Student: Which surface of the target, a DUF4143 domain-containing protein, does this nanobody cover?

The target is: MDTGMINALGFSFSKNIGKLMENIVAVELLRQKSGSSSRPGIFYWKDHQHREVDFVIRKGTVVSQLIQVCYDINDPKTRERELKSLIRAKSEMGCSDLLVITWDRESVEEYKGNSIRFVPLWKWLQG

The starting nanobody is: QVQLQESGGGLVQAGGSLRLSCAASERLSSFKAVGWFRQAPGREREFLAQILSSGGAEYYAESVKDRTTISRDNAKNTVYLEMNNLNADDTGIYFCAANRGKGLLTDNDADYWGQGTQVTVSS

In silico complex, binder last:
């Protein structure tokens, strides 16, 4: 068995799972929007330094929630990138509801003075 | 009086790309946001993308984020929309919009609107 091929397939599978998680979250958010009288806006945010937030939820004139979707939040480089982007978006928009949807991590953590919820996708989908 | 002039519309082949331009009669820095909407026949106008003057942050509708890019050229007072992999559902009138006193363009509510430019996607 070619170990190089196995590693390449594993890496591709991990990237694909992260994108699949994002797509699942997008579909669920659109479903919730369709069933809601408020019809919240759902947006993707990116700044000129390529910091990104996967979902920005806007109710009326205010941003009500910022959501990152992350398969492997345990990787320190990935964690720093995801949380730093989330905090930057918070400072621009004034939103205090910071959520990271994960594969399996569940916690509430402080990061640079901000409370951030980590919720597994399966639990987030239950409501 | 603020004027926003769209260009680059027309007939586009399915699977192709569009690049629209919105030339403003003022410096782009005089607006908080400049962006794009579209309206398909019989449908309400929908937000596509915007770019903010401060920091250059970009917002995209989730439905088009993977194939859409907004950009600007401050020297030309122009904002651009590129959209790839077009299909028939992309047919409609594309509007440039800008806010000075209002917030984000995502409320389909803008201080200034362009006339719109028709994009028609053929198979």
């Amino acid at each position: 068995m070619d170990t190089g091929m196995i590693n390449a397939l594993g890496f591709s599978f991990s990237k694909n799972i992260g994108k699949l998680m994002e797509n699942i979250v997008a579909v669920e958010l659109l479903r919730q929007k369709s069933g809601s009288s408020s019809r919240p806006g759902i947006f993707y945010w990116k700044d000129h330094q390529h910091r990104e937030v996967d979902f920005v939820i806007r109710k009326g004139t205010v941003v009500s929630q910022l959501i990152q979707v992350c398969y492997d939040i345990n990787d320190p480089k990935t964690r720093e990138r995801e949380l730093k982007s989330l905090i930057r978006a918070k400072s621009e928009m004034g939103c205090s509801d910071l959520l990271v949807i994960t594969w399996d991590r569940e916690s509430v953590e402080e990061y640079k003075g901000n409370s951030i919820r980590f919720v597994p996708l399966w639990k987030w989908l239950q409501g | 009086q603020v004027q926003l002039q769209e260009s680059g519309g027309g007939l586009v082949q399915a699977g192709g790309s569009l690049r629209l331009s919105c030339a403003a009669s003022e410096r782009l820095s005089s607006f908080k946001a400049v962006g794009w909407f579209r309206q398909a026949p019989g449908r309400e106008r929908e937000f596509l993308a915007q770019i903010l003057s401060s920091g250059g942050a970009e917002y995209y509708a989730e439905s088009v984020k993977d194939r859409t890019t907004i950009s600007r050229d401050n020297a030309k007072n122009t904002v651009y929309l590129e959209m790839n992999n077009l299909n028939a559902d992309d047919t409609g009138i594309y509007f440039c919009a800008a806010n000075r006193g209002k917030g984000l363009l995502t409320d389909n509510d803008a201080d200034y609107w362009g006339q719109g430019t028709q994009v028609t996607v053929s198979s």

Tutor: Mainly the target's strand from Phe43 to Lys46, plus nearby residues such as His48, Arg58 and helical Met93. The nanobody, numbered sequentially, pairs backbones with that strand through Glu58 in CDR2 and Tyr60 in the framework. All structures and binding outcomes here are computed predictions, not measurements.

Student: Each mutation changes the working design, the best nanobody so far. Should I worry that Ala57Ser might wreck binding?

Tutor: No, it is predicted to enhance binding greatly. In CDR2, serine keeps alanine's packing against the target's Trp45 and adds a hydrogen bond to its Glu92. The binder's Tyr59 now bonds to Glu92 too, so the small hydroxyl probably helps organise this patch. Ser57 joins the working design.

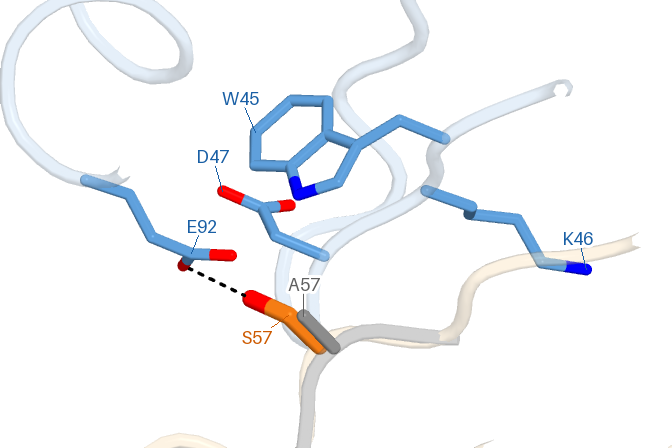
Ala57Ser, with the old side chain gray, the new one orange, and target residues including Trp45 and Glu92 blue. Here and below, any dashes link polar atoms that lie close in one sampled model; the description keeps to bonds found in a majority of the models.

Student: Does Asp107Asn give the target a stronger partner?

Tutor: No, an equivalent one is predicted. This CDR3 aspartate only grazes the target's Gly60, and asparagine makes no lasting contact, so the charge seems unimportant. Asp107 stays.

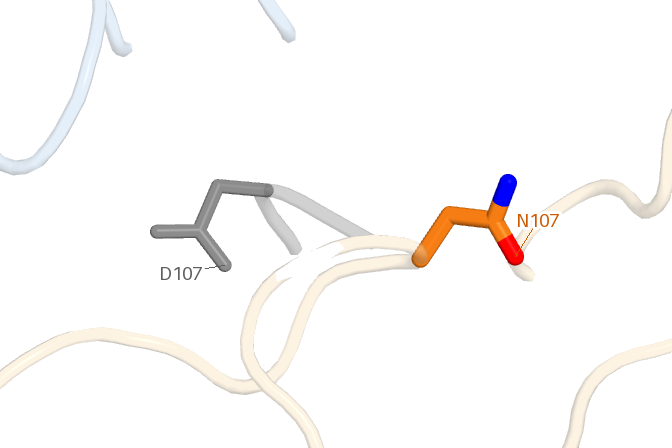
Asp107Asn, with the old binder laid onto the new pose and no target residue close enough to draw.

Student: Would Glu58Met tighten or loosen the grip?

Tutor: Neither, by the prediction. Glutamate forms a salt bridge and a backbone hydrogen bond with the target's Lys46. Methionine keeps the backbone bond and lies against Lys46 and Asp47, which may make up for the lost charge pairing. Glu58 stays.

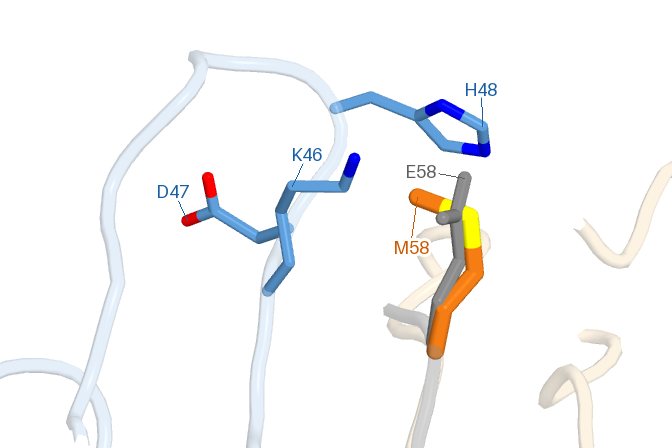
Glu58Met beside the target's Lys46, Asp47 and His48.

Student: Does Gly55Lys impair binding?

Tutor: Yes, binding is predicted to suffer. This CDR2 glycine hydrogen-bonds through its backbone to the target's His48, whereas lysine merely brushes it. Glycine may permit a backbone shape that lysine resists, so it remains.

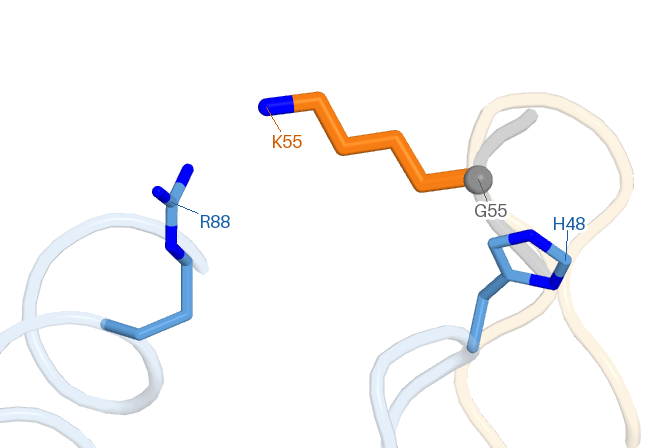
Gly55Lys near the target's His48 and Arg88.

Student: Does Tyr59Asp hurt binding?

Tutor: Yes, badly in the prediction, and the variant has no reliable placement on the target. The CDR2 tyrosine rests against the target's Trp45 and Met93 while bonding to Glu92. Aspartate lacks the ring and would bring negative charge near that glutamate, both plausible causes. Tyr59 stays.

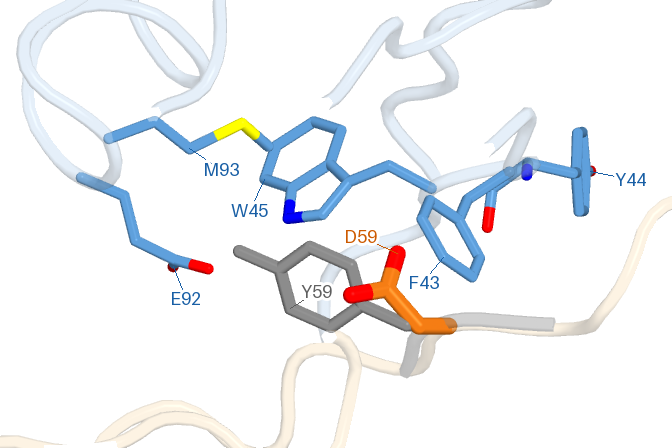
Tyr59Asp laid onto the earlier design's pose, near the target's Trp45, Glu92 and Met93.

Student: Summarise the binding consequence of Leu104Phe.

Tutor: Enhanced predicted binding. Leucine in CDR3 hardly reaches the target's Arg58 in the working design, while phenylalanine settles against Phe43, Arg58 and Val63. The broader ring likely covers this largely nonpolar patch better. Phe104 is carried forward.

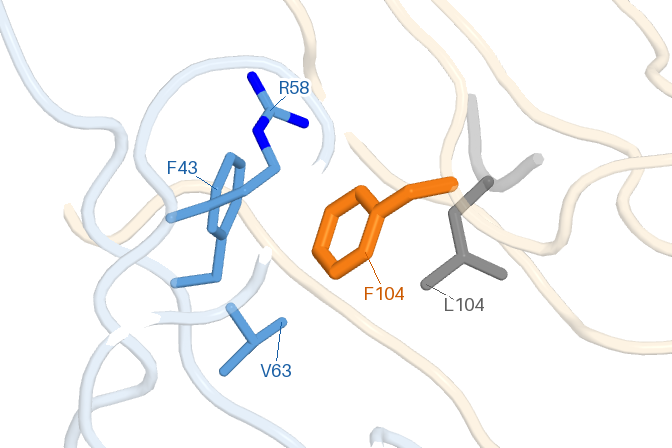
Leu104Phe with the target's Phe43, Arg58 and Val63.

Student: I'm worried Asp109Thr might wreck binding. Should I be?

Tutor: No, it seems to leave predicted binding alone. Either side chain at this CDR3 position just skims the target's Thr61, so little is apparently at stake. Asp109 remains.

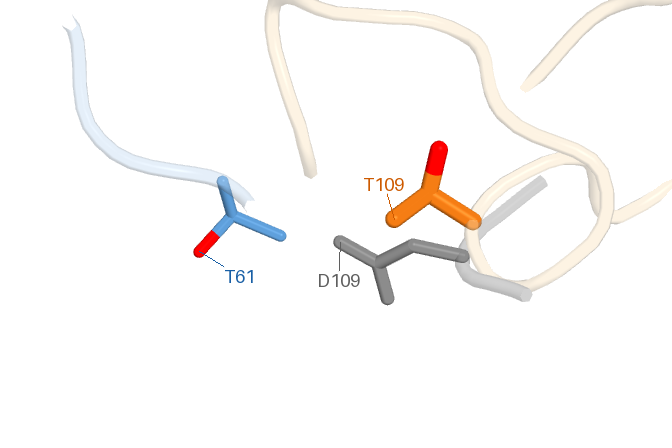
Asp109Thr near the target's Thr61.

Student: Does Glu58Asn make a stronger partner than the working design?

Tutor: No, a far weaker one is predicted. The backbone bond to the target's Lys46 survives, but the salt bridge goes. The binder's Glu62 also loses its backbone bond and packing with the target's Ile42, and Phe104 leaves Phe43. Since methionine is tolerated here, charge alone cannot explain this; a long side chain alongside Lys46 may be what counts. Glu58 stays.

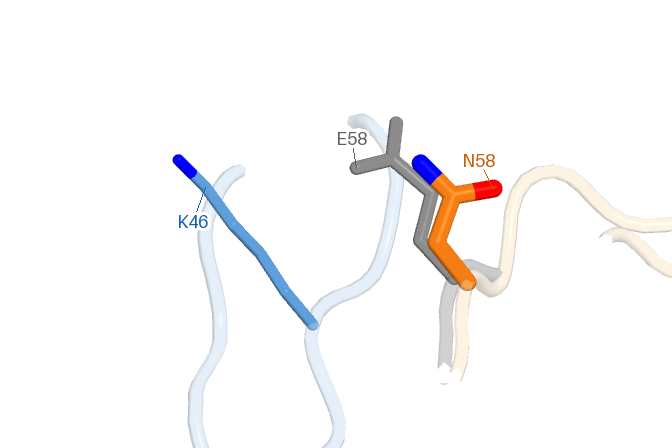
Glu58Asn beside the target's Lys46.

Student: Would Ser57Leu tighten or loosen the grip?

Tutor: Loosen it sharply, the prediction says, leaving no dependable binding pose. Serine nestles against the target's Trp45 and Asp47 and bonds to Glu92. Leucine has no hydroxyl, but neither does the starting alanine, so its bulk is probably a problem too. Ser57 stays.

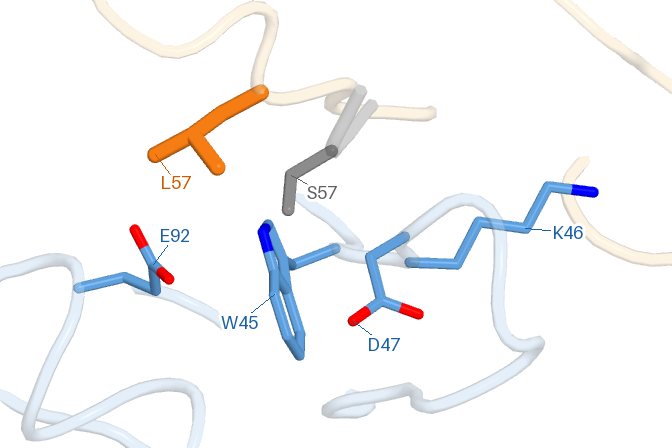
Ser57Leu among the target's Trp45, Lys46, Asp47 and Glu92.

Student: Does Gly103Leu impair binding?

Tutor: No, it improves predicted binding. This CDR3 glycine has no persistent contact, whereas leucine reaches the target's Met93. Bringing these nonpolar side chains together plausibly explains the gain. Leu103 enters the working design.

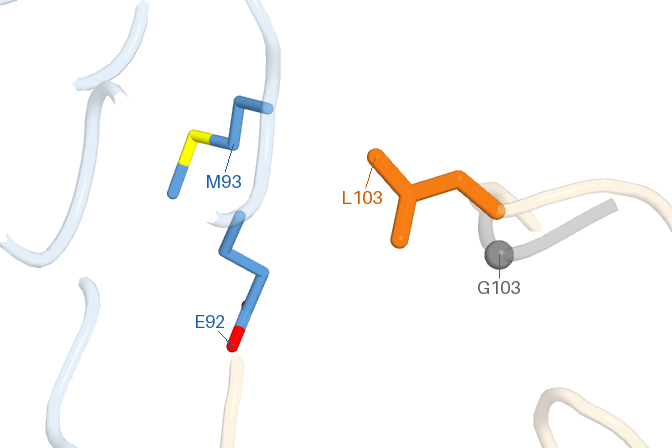
Gly103Leu beside the target's Glu92 and Met93.

Student: Does Leu52His hurt binding?

Tutor: No, predicted binding is essentially unchanged. In CDR2, leucine leans on the target's Glu92, and histidine hydrogen-bonds to it instead. The binder's Glu58 also gains packing against Lys46. The exchange seems roughly even, and Leu52 stays.

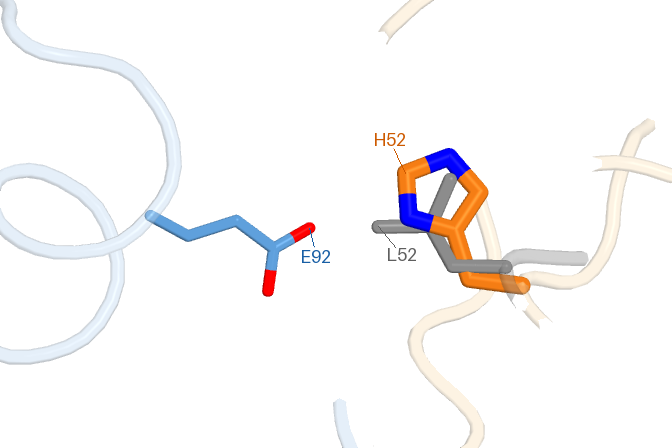
Leu52His next to the target's Glu92.

Student: What is the binding consequence of Ser57Pro?

Tutor: Greatly reduced predicted binding. Proline still touches the target's Trp45, but neither it nor the binder's Tyr59 bonds to Glu92. That undoes what serine brings, and the rigid ring may also strain the backbone. Ser57 is retained.

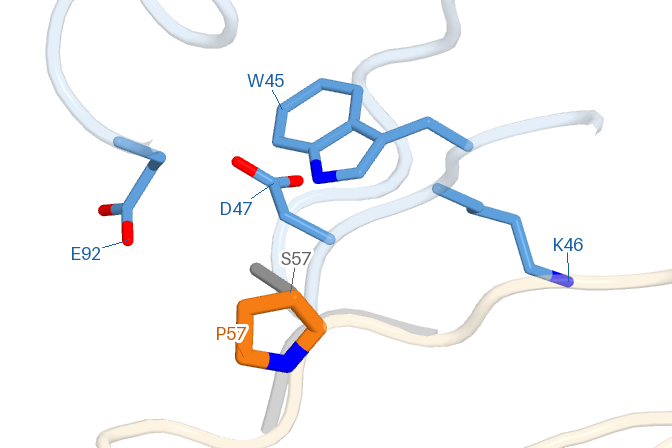
Ser57Pro with the target's Trp45, Lys46, Asp47 and Glu92.

Student: Should I worry about Phe104Leu, which restores the starting residue?

Tutor: No, predicted binding holds about level. Leucine keeps contact with the target's Arg58 but gives up Phe43 and Val63, while the binder's Glu58 gains packing on Lys46. The contacts don't explain why the ring's earlier advantage fades, though the neighbouring Leu103, now present, may compensate. Phe104 stays.

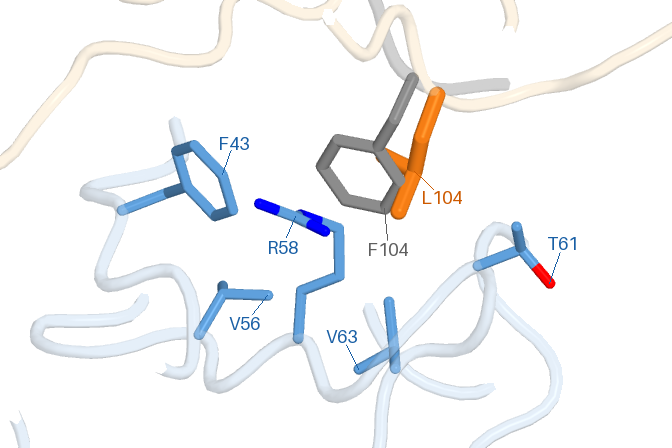
Phe104Leu near target residues including Phe43, Arg58 and Val63.

Student: Would the target find a stronger partner with Leu52Met?

Tutor: No, a comparable one is predicted. Methionine has only a glancing contact with the target's Glu92, where leucine sits against it. Meanwhile the binder's Ser57, Glu58 and Tyr59 gain packing with Asp47, Lys46 and Glu92 respectively, perhaps offsetting the loss. Leu52 remains.

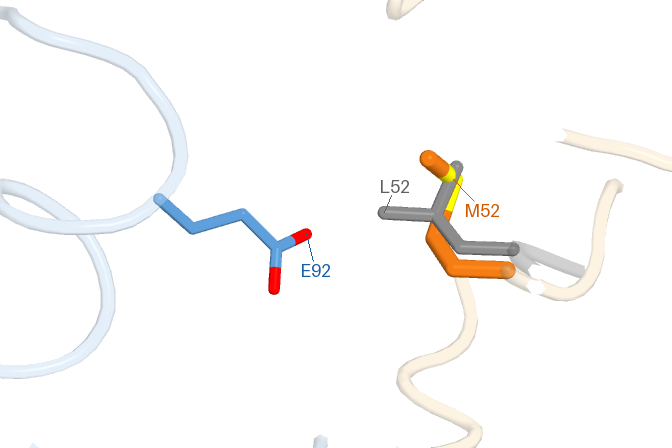
Leu52Met beside the target's Glu92.

Student: Does Leu105Ile tighten or loosen the grip?

Tutor: Likely neither, according to the prediction. Both isomers sit in CDR3 at the fringe of the target's Arg58, where their different branching probably matters little. The binder's Glu58 again picks up packing on Lys46, without evident benefit. Leu105 stays.

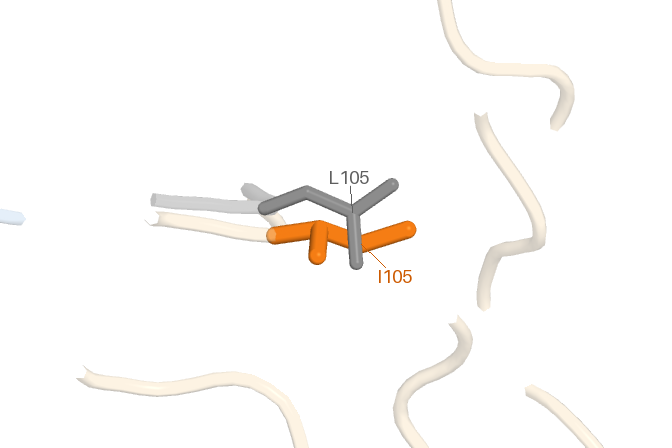
Leu105Ile, with no target residue near enough to be drawn.

Student: Does Ser57Asp impair binding?

Tutor: Yes, predicted binding is impaired. Aspartate hydrogen-bonds to the target's Trp45 and lies against it and Asp47, but serine's bond to Glu92 is gone. Its negative charge sits close to both Asp47 and Glu92, and repulsion may explain why the binder's Leu52 and Tyr59 lose their contacts with Glu92, and Leu103 its contact with Met93. Ser57 stays.

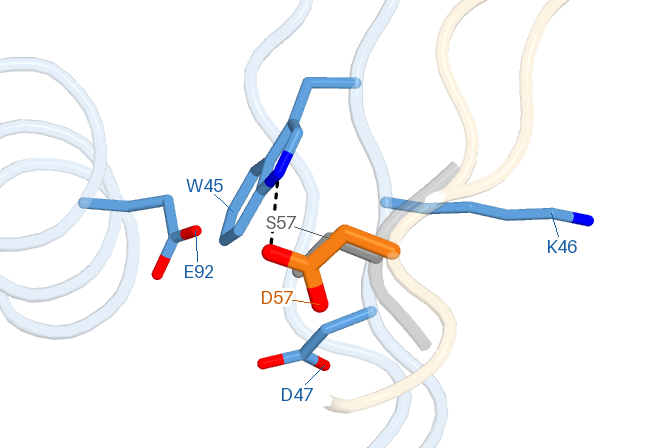
Ser57Asp among the target's Trp45, Lys46, Asp47 and Glu92.

Student: Which design is best overall?

Tutor: The one carrying Ala57Ser, Gly103Leu and Leu104Phe. It is predicted to bind far better than the start, with a confidently modelled interface.

Its sequence is: QVQLQESGGGLVQAGGSLRLSCAASERLSSFKAVGWFRQAPGREREFLAQILSSGGSEYYAESVKDRTTISRDNAKNTVYLEMNNLNADDTGIYFCAANRGKLFLTDNDADYWGQGTQVTVSS

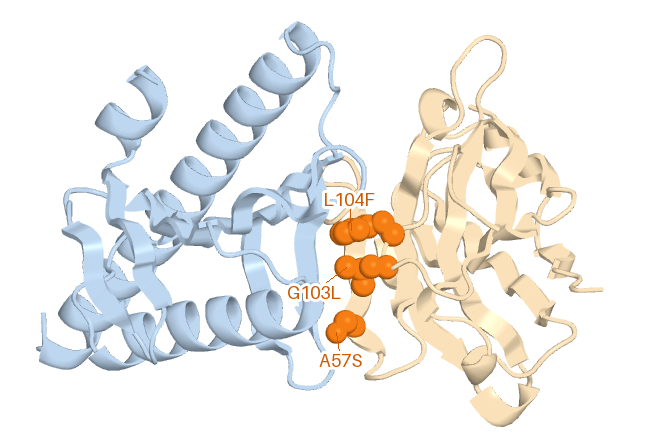
The final complex, with the target pale blue, the binder pale orange and the changed side chains as orange spheres.

Student: So what does this target want from a binder?

Tutor: The predictions favor backbone pairing along its exposed strand, with the binder's Glu58, Tyr60 and Glu62 meeting the target's Lys46, Tyr44 and Ile42. Around the target's Trp45, Glu92 and Met93, they favor a small hydrogen-bond donor at binder position 57, tyrosine at 59 and a nonpolar leucine at 103. Position 58 suits a long side chain, charged or not, and 55 suits glycine.

The binder's Phe47 and Phe104 cover the target's Phe43, although leucine does about as well at 104 once Leu103 is present. Binder positions 52, 105, 107 and 109 tolerate the changes tried. The predictions argue against aspartate at 57 or 59, near the target's acidic side chains, and against leucine or proline at 57, asparagine at 58 and lysine at 55.